Editing a minibinder against a YigZ family protein

The target is a YigZ family protein from Cellvibrionaceae.

Target sequence: MSTYQTIAAPSQFHYEEKRSEFIAFIFPVTNREAALEHLDTLKMKYPDARHYCWAYLIGNPQQPLTAAFNDDGEPSGTAGKPMLHVLTQRGAGDCCAVVVRYFGGIKLGAGGLVRAYGQAVSKALDEAQWVDVVPMQRIIVIAPYEDEPHIRHFLSLYQGTIIEQNYSDTVSLTIELASSSAATFSKEVVQKTAGRAHCKKP

Starting binder sequence: MSDLRLTIDLPEIQRALREVDYEALTEPEDLYMAVEDILSDALEAVGLEDADRATIRRVYVQIKSIVFRRAYAANRAARRRQ

Modelled complex:
């Protein structure tokens, strides 16, 4: 899995189009339940809003673990879908966007809505502090005691950490490292130890 | 023009509320569009597009309450006739 970006902290932007208000909120989230909790909080904070449209993208925007959207009574495809599209195009993983909308008295039409929802999210992302997410993976390495220095050497090269150590008739190390490095690390450890080491999932 | 104020009682709003085909409002999208149409058309007709935002929000909620209630009642009645 490749490195991708998310935001360090919630961001928001108050976008206005033809007197309609689109208050965009972007939250870092790692699952659907967290996204829906933010939505519920915003419904309590803004109880008389016209719509609470949302989208989330979890994982790498190029290959999401999950993604969803909701138009919350706006015309189909005019709110949640543009919002998800902006998250995707801006490369925002592990994010949910919520737009709280108040009608301003002037109709925007479907094209206007698509633009307004997209712009509100895009501008909120412009205000955000972006950070890298490095997907991590755990591996159990089992090897003879004589091979432990080789394992620790490769662990250092791949900036991995030891989570658990067990010493019996063999060394068993549970390690954590970047997912993009896991296959290569495993191959090199097995090769360097002439097949004496074994790598498996926890 | 005299002191026109945006209220639920504006003749333009009351007329629009009477003219809605409530049986046709079966999906959330249709309901919200009807509410928007009623308010925006009335504001344009009487020249109150610049009305105070808090007032627009309040009247919007009032129109929504009426439209949703009437549409629900009309659709219940229509289903009984089928």
């Amino acid at each position: 899995m490749s490195t991708y970006q998310t935001i360090a902290a919630p961001s928001q932007f108050h976008y206005e189009e033809k007197r309609s208000e689109f208050i965009a909120f972007i939250f870092p989230v790692t699952n659907r339940e967290a996204a829906l909790e933010h939505l519920d909080t915003l419904k309590m904070k803004y109880p008389d809003a016209r719509h609470y449209c949302w989208a989330y993208l979890i994982g790498n925007p190029q290959q999401p673990l999950t993604a969803a959207f909701n138009d919350d009574g706006e015309p189909s495809g005019t709110a949640g879908k543009p919002m998800l599209h902006v998250l995707t195009q801006r490369g925002a993983g592990d994010c949910c966007a919520v737009v709280v909308r108040y009608f301003g008295g002037i109709k925007l039409g479907a094209g206007g809505l698509v633009r307004a929802y997209g712009q509100a999210v895009s501008k909120a992302l412009d205000e955000a502090q972006w950070v890298d997410v490095v997907p991590m993976q755990r591996i159990i390495v089992i090897a003879p005691y004589e091979d432990e220095p080789h394992i620790r050497h490769f662990l250092s090269l791949y900036q991995g950490t030891i989570i658990e150590q067990n010493y019996s008739d063999t060394v068993s190390l549970t390690i954590e490292l970047a997912s993009s490095s896991a296959a290569t690390f495993s191959k090199e450890v097995v090769q360097k130890t002439a097949g004496r080491a074994h790598c498996k999932k926890p | 023009m005299s002191d026109l104020r945006l209220t639920i009682d504006l003749p333009e709003i009351q007329r629009a509320l009477r003219e809605v085909d409530y049986e046709a409002l079966t999906e959330p999208e249709d309901l919200y569009m009807a509410v928007e149409d009623i308010l925006s058309d009335a504001l344009e007709a009487v020249g109150l597009e610049d009305a105070d935002r808090a007032t627009i929000r309040r009247v919007y909620v009032q129109i929504k309450s009426i439209v949703f209630r009437r549409a629900y009642a009309a659709n219940r009645a229509a289903r009984r006739r089928q």

The structures and binding outcomes here are all predictions, with no experimental measurements behind them.

Problem: Is M1V+E29S likely to strengthen the starting design's binding?

Solution: Yes, likely, and this design becomes the running best. In the binder's helix 2, Glu29 lies against target Pro75 and hydrogen-bonds to the backbone of target Ser76, whereas Ser29 only grazes target Gly73, Glu74 and Pro75. Binder position 1 has no lasting contact either way. The contacts don't explain the gain, and neither edit can be credited alone.

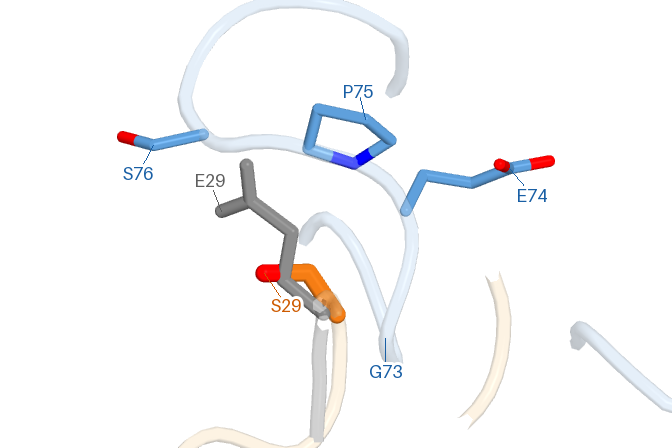
E29S is shown with target Gly73, Glu74, Pro75 and Ser76, the old side chain in gray, the new one in orange and target residues in blue. Dashes in these pictures mark polar contacts in a single prediction; the discussion ignores those that don't recur across predictions.

Problem: Does M33F+E36D+L39W improve binding to the target?

Solution: No, predicted binding is far worse. In helix 2 of the running best, Met33 rests on target Pro75, Glu36 forms a salt bridge with target Arg101, and both Glu36 and Leu39 meet target Phe103. The edited binder has no reliable placement. Two bulky rings may crowd this face, though the edits' effects cannot be separated.

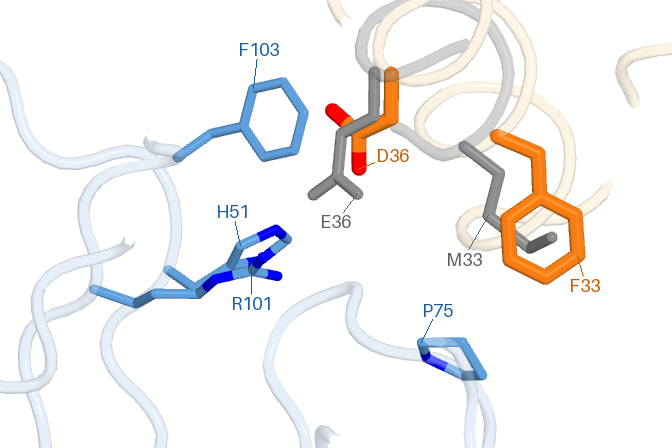
E36D and M33F are overlaid on the earlier pose, near target His51, Pro75, Arg101 and Phe103.

Problem: After E36F, does the binder bind the target more or less avidly?

Solution: Far less avidly, by prediction. A phenyl ring at binder position 36 cannot replace the salt bridge to target Arg101, and no convincing complex emerges. The acid's charge probably matters more than extra hydrophobic surface beside target Phe103.

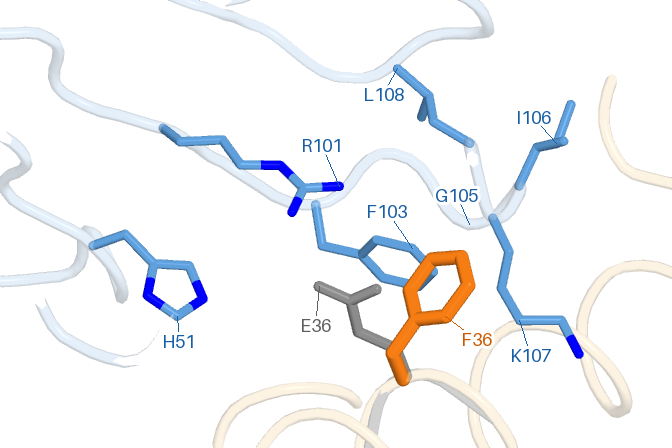
E36F is overlaid on the earlier pose, among target residues including His51, Arg101, Phe103 and Lys107.

Problem: What's the verdict on R53D?

Solution: Unfavourable, with much weaker binding expected. Arg53, in the binder's helix 3, pairs with target Glu16 and lies against target Glu21, although the positive target Arg19 is also close. With aspartate, the binder's position becomes uncertain. The likely reason is that a salt bridge is lost and a negative charge would face two target acids.

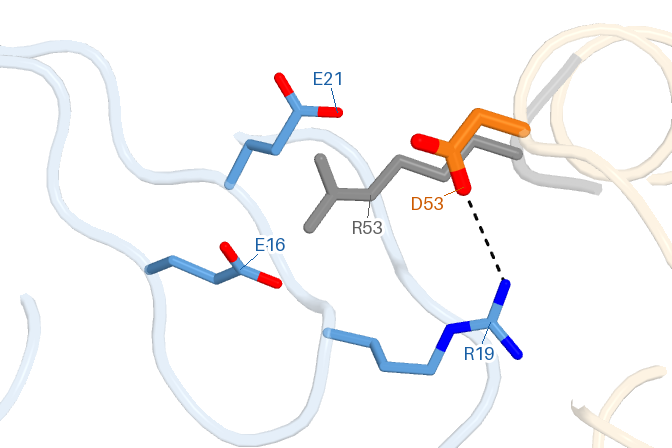
R53D is shown with target Glu16, Arg19 and Glu21.

Problem: Is A51E+I56Y likely to strengthen binding?

Solution: No, it is predicted to weaken it greatly. The binder's loop residue Ala51 hydrogen-bonds through its backbone to target Arg19, and its helix 3 residue Ile56 sits against target Gly104. The new design finds no dependable fit. Tyrosine may be too large so near the target's backbone, but the new glutamate could also be responsible.

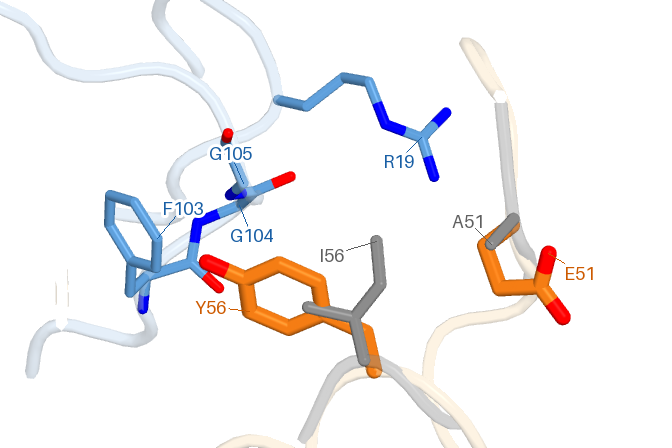
I56Y and A51E are overlaid on the earlier pose, beside target Arg19, Phe103, Gly104 and Gly105.

Problem: Does S29A+E36R improve binding to the target?

Solution: No, it makes modelled binding much worse. Binder Ser29 has little contact to lose, while arginine at binder position 36 would put a positive charge where an acid pairs with target Arg101. No clear binding arrangement remains. Charge reversal is the likelier cause, although this design does not isolate it.

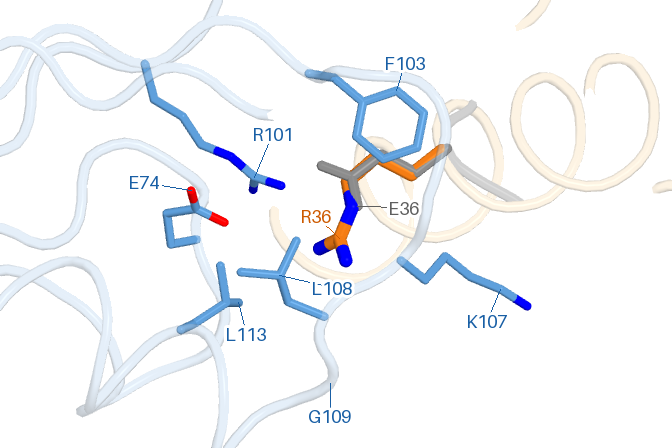
E36R is overlaid on the earlier pose, with target residues including Glu74, Arg101, Phe103 and Lys107.

Problem: After D37Y+E49Q+I56L, does the binder bind more or less avidly?

Solution: Much less avidly, the prediction suggests. Beforehand, binder Asp37 pairs with target Lys107, the backbone of binder Glu49 bonds to target Arg19, and binder Ile56 touches target Gly104. Afterwards the binder cannot be placed with confidence. Losing the salt bridge is a plausible cause, but either of the milder edits may contribute.

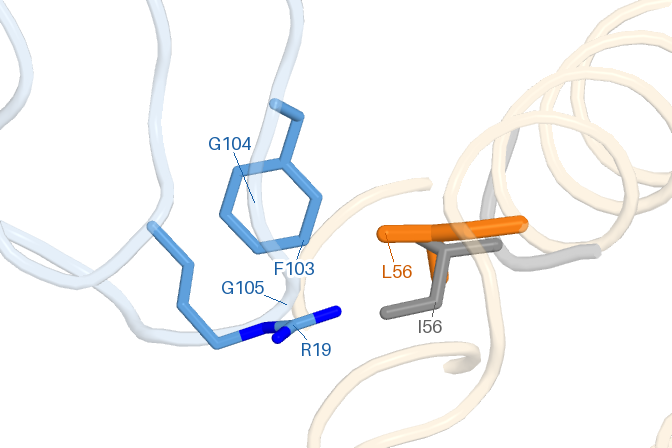
I56L is shown with target Arg19, Phe103, Gly104 and Gly105.

Problem: What's the verdict on S29A+D37V+L43I?

Solution: Unfavourable, with far weaker computed binding. Along the binder's helix 2, Ser29 skims the target loop around Glu74, Asp37 pairs with target Lys107, and Leu43 rests on target Gly105. The edited complex is poorly defined. The acid is again removed, and two side chains that branch close to the backbone may also suit this helix less well.

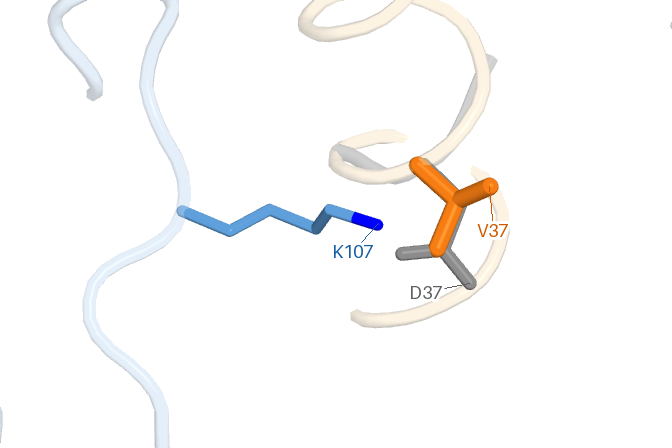
D37V is overlaid on the earlier pose, next to target Lys107.

Problem: Is P28K+E36D+S40V likely to strengthen binding?

Solution: No, it is predicted to be about neutral, so the running best still carries only M1V+E29S. Binder Pro28 just brushes target Gly73, whereas Lys28 lies against it and forms a salt bridge with target Asp72. Binder Asp36 pairs with the target's Arg50 instead of Arg101, and binder Val40 keeps serine's contact with target Phe103 but loses target Lys107.

Elsewhere, binder Leu48 gains contact with target Arg19 and Ile106, and binder Val61 with target Asp48, while binder Glu49 and Ile56 let go of target Arg19 and Gly104 respectively. Gains and losses may cancel. A shorter acid at position 36 seems tolerable, at least in this company.

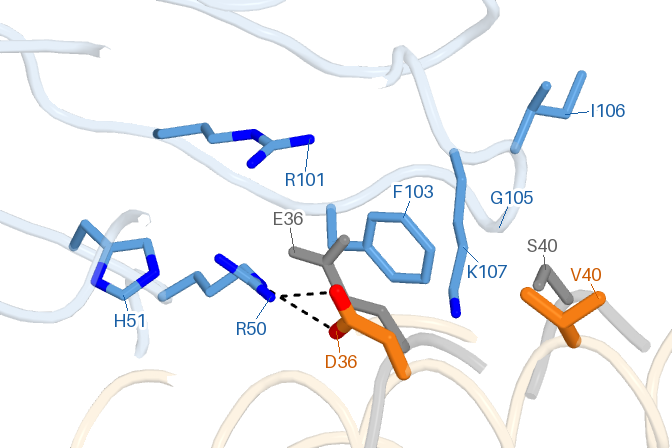
E36D and S40V are shown with target residues including Arg50, Arg101, Phe103 and Lys107.

Problem: Does P28K+S40A+R76P improve binding to the target?

Solution: Yes, in the prediction, and all three edits join the running best. Binder Lys28 again gains the salt bridge to target Asp72, while binder Ala40, like serine, fits against both target Phe103 and Lys107. Binder Val61 picks up target Asp48, and position 76, in the binder's helix 4, has no stable contact before or after. The added charge pair may help, but no edit is tested alone.

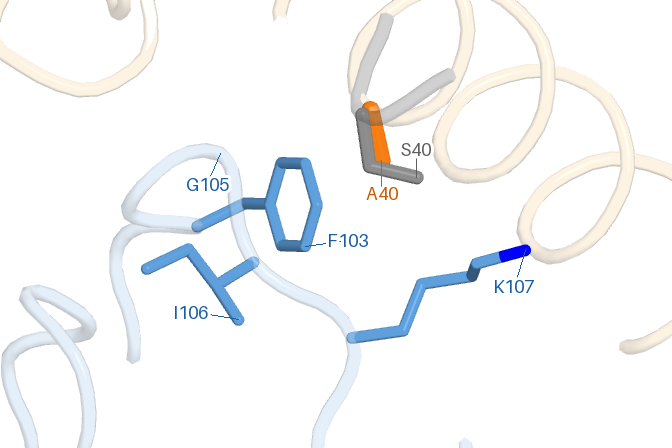
S40A is shown with target Phe103, Gly105, Ile106 and Lys107.

Problem: After D37T, does the binder bind more or less avidly?

Solution: Less avidly, as modelled. Binder Thr37 hardly reaches target Lys107, with which aspartate forms a salt bridge, and binder Asp41 loses its own bridge to that lysine too. The two acids, a helical turn apart, appear to hold the lysine together.

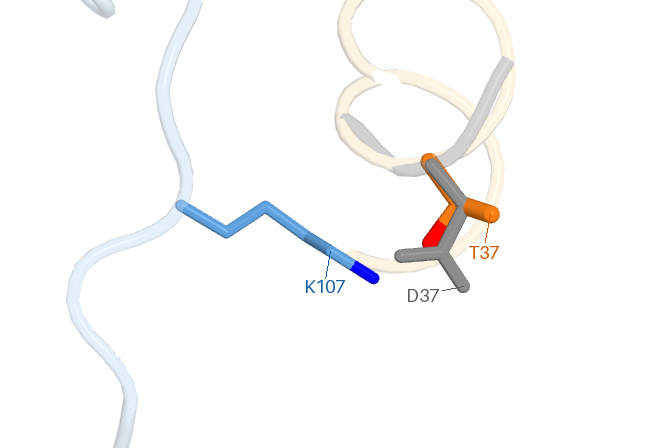
D37T is shown with target Lys107.

Problem: What's the verdict on R53N+Y60Q+V61H?

Solution: Unfavourable, with a large drop in predicted binding. In the binder's helix 3, Arg53 pairs with target Glu16, Tyr60 hydrogen-bonds to target Arg50 and lies against it and target Phe103, and Val61 touches target Asp48. The new design has no trustworthy placement. Giving up both a charge pair and an aromatic ring probably costs too much, though each edit's share is unknown.

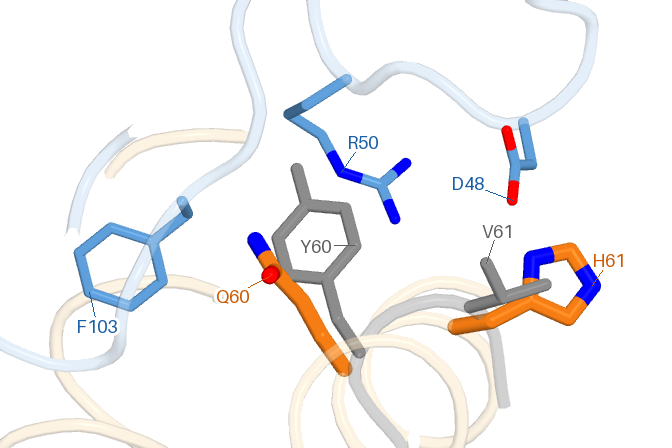
Y60Q and V61H are shown with target Asp48, Arg50 and Phe103.

Problem: Is E36K likely to strengthen binding?

Solution: No, it is expected to weaken it severely. In the running best, Glu36 bridges to target Arg50 and Arg101, and with lysine no settled complex is found. Repulsion from those arginines presumably outweighs any attraction to the nearby target Glu74, in keeping with the other designs that remove this acid.

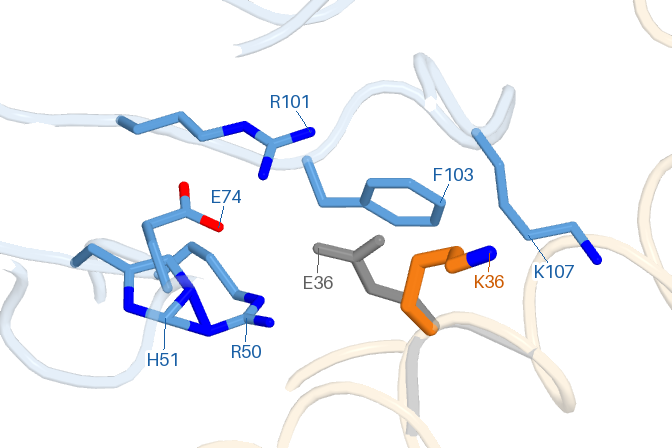
E36K is overlaid on the earlier pose, with target residues including Arg50, Glu74, Arg101 and Phe103.

Problem: Does Y32M improve binding to the target?

Solution: No, it makes computed binding worse. In the binder's helix 2, Met32 keeps tyrosine's backbone hydrogen bond to target Arg50 and its contacts with target Arg50, His51 and Gly73. The contacts therefore don't explain the loss; perhaps a flat, rigid ring fills this spot better than a flexible chain.

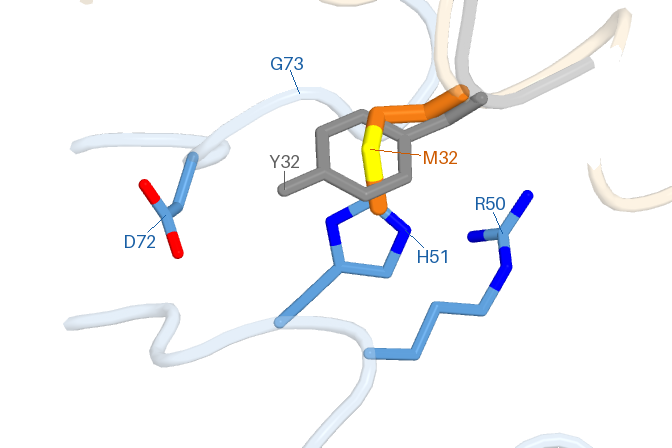
Y32M is shown with target Arg50, His51, Asp72 and Gly73.

Problem: After D41V, does the binder bind more or less avidly?

Solution: Far less avidly, according to the prediction. Asp41, in the binder's helix 2, forms a salt bridge with target Lys107 that valine cannot make, and the edited binder has no well-defined position. As with D37T, the result suggests that this lysine favours acidic partners.

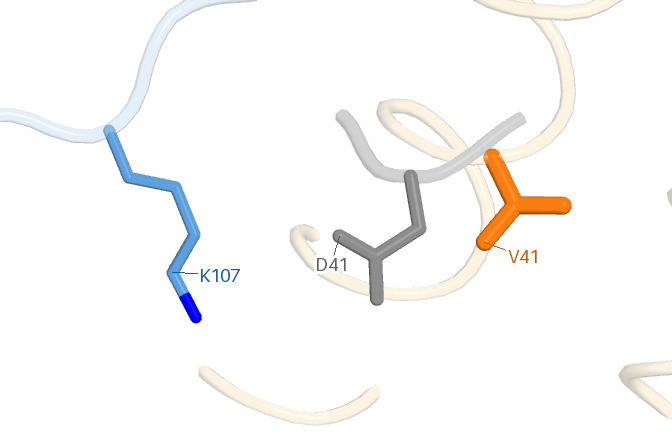
D41V is shown with target Lys107.

Problem: What's the verdict on K64A?

Solution: Favourable: predicted binding improves, and the edit enters the running best. Neither lysine nor alanine at this site in the binder's helix 3 makes a steady contact. Elsewhere, binder Arg53 gains a salt bridge with target Glu21, while binder Glu36 loses target Arg50 and binder Val61 loses target Asp48. These mixed shifts give no clear explanation, and the effect may be indirect.

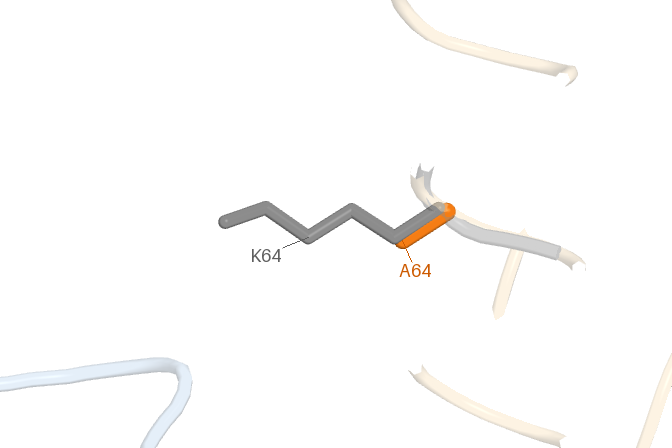
K64A is shown with no target residue near enough to draw.

Problem: Is V61N likely to strengthen binding?

Solution: Yes, stronger binding is predicted, and the edit is kept. Binder Val61 now only grazes target Asp48. Asparagine hydrogen-bonds to that residue's backbone, and to target Arg50 through both its own side chain and its backbone. A small amide seems to suit this polar loop better than a hydrophobic group.

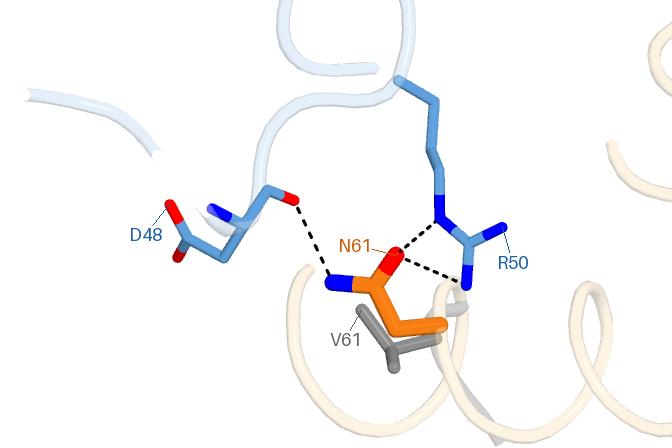
V61N is shown with target Asp48 and Arg50.

The best design overall carries M1V+P28K+E29S+S40A+V61N+K64A+R76P. It is predicted to bind far better than the start, with a confidently modelled interface.

Final binder sequence: VSDLRLTIDLPEIQRALREVDYEALTEKSDLYMAVEDILADALEAVGLEDADRATIRRVYNQIASIVFRRAYAANPAARRRQ

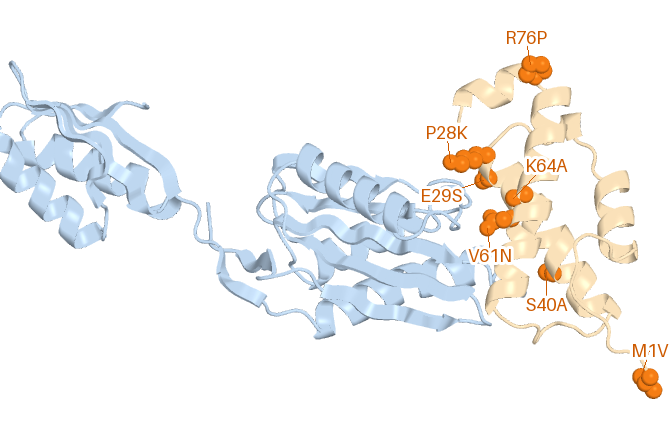
The whole final complex is shown with the target in pale blue, the binder in pale orange and the side chains that differ from the start as orange spheres.

The predictions favour a binder whose helices 2 and 3 match the charges around target Phe103. On the binder, that means an acid at 36 for target Arg101, aspartates at 37 and 41 near target Lys107, and arginine at 53 for target Glu16 and Glu21. Binder Lys28 and Arg57 add salt bridges to target Asp72 and Glu21 respectively, though neither is tested alone.

Between these charges, the favoured binder covers target Phe103 with its Leu39, a small Ala40 and Tyr60, and sets its Ile56 and Leu43 against target Gly104 and Gly105. Near target Arg50, the predictions prefer tyrosine to methionine at binder position 32, and asparagine to valine at 61. They argue against removing or reversing the binder's charges at 36, 37, 41 and 53 and, less surely because those edits come in groups, against bulky rings at 33, 39 and 56.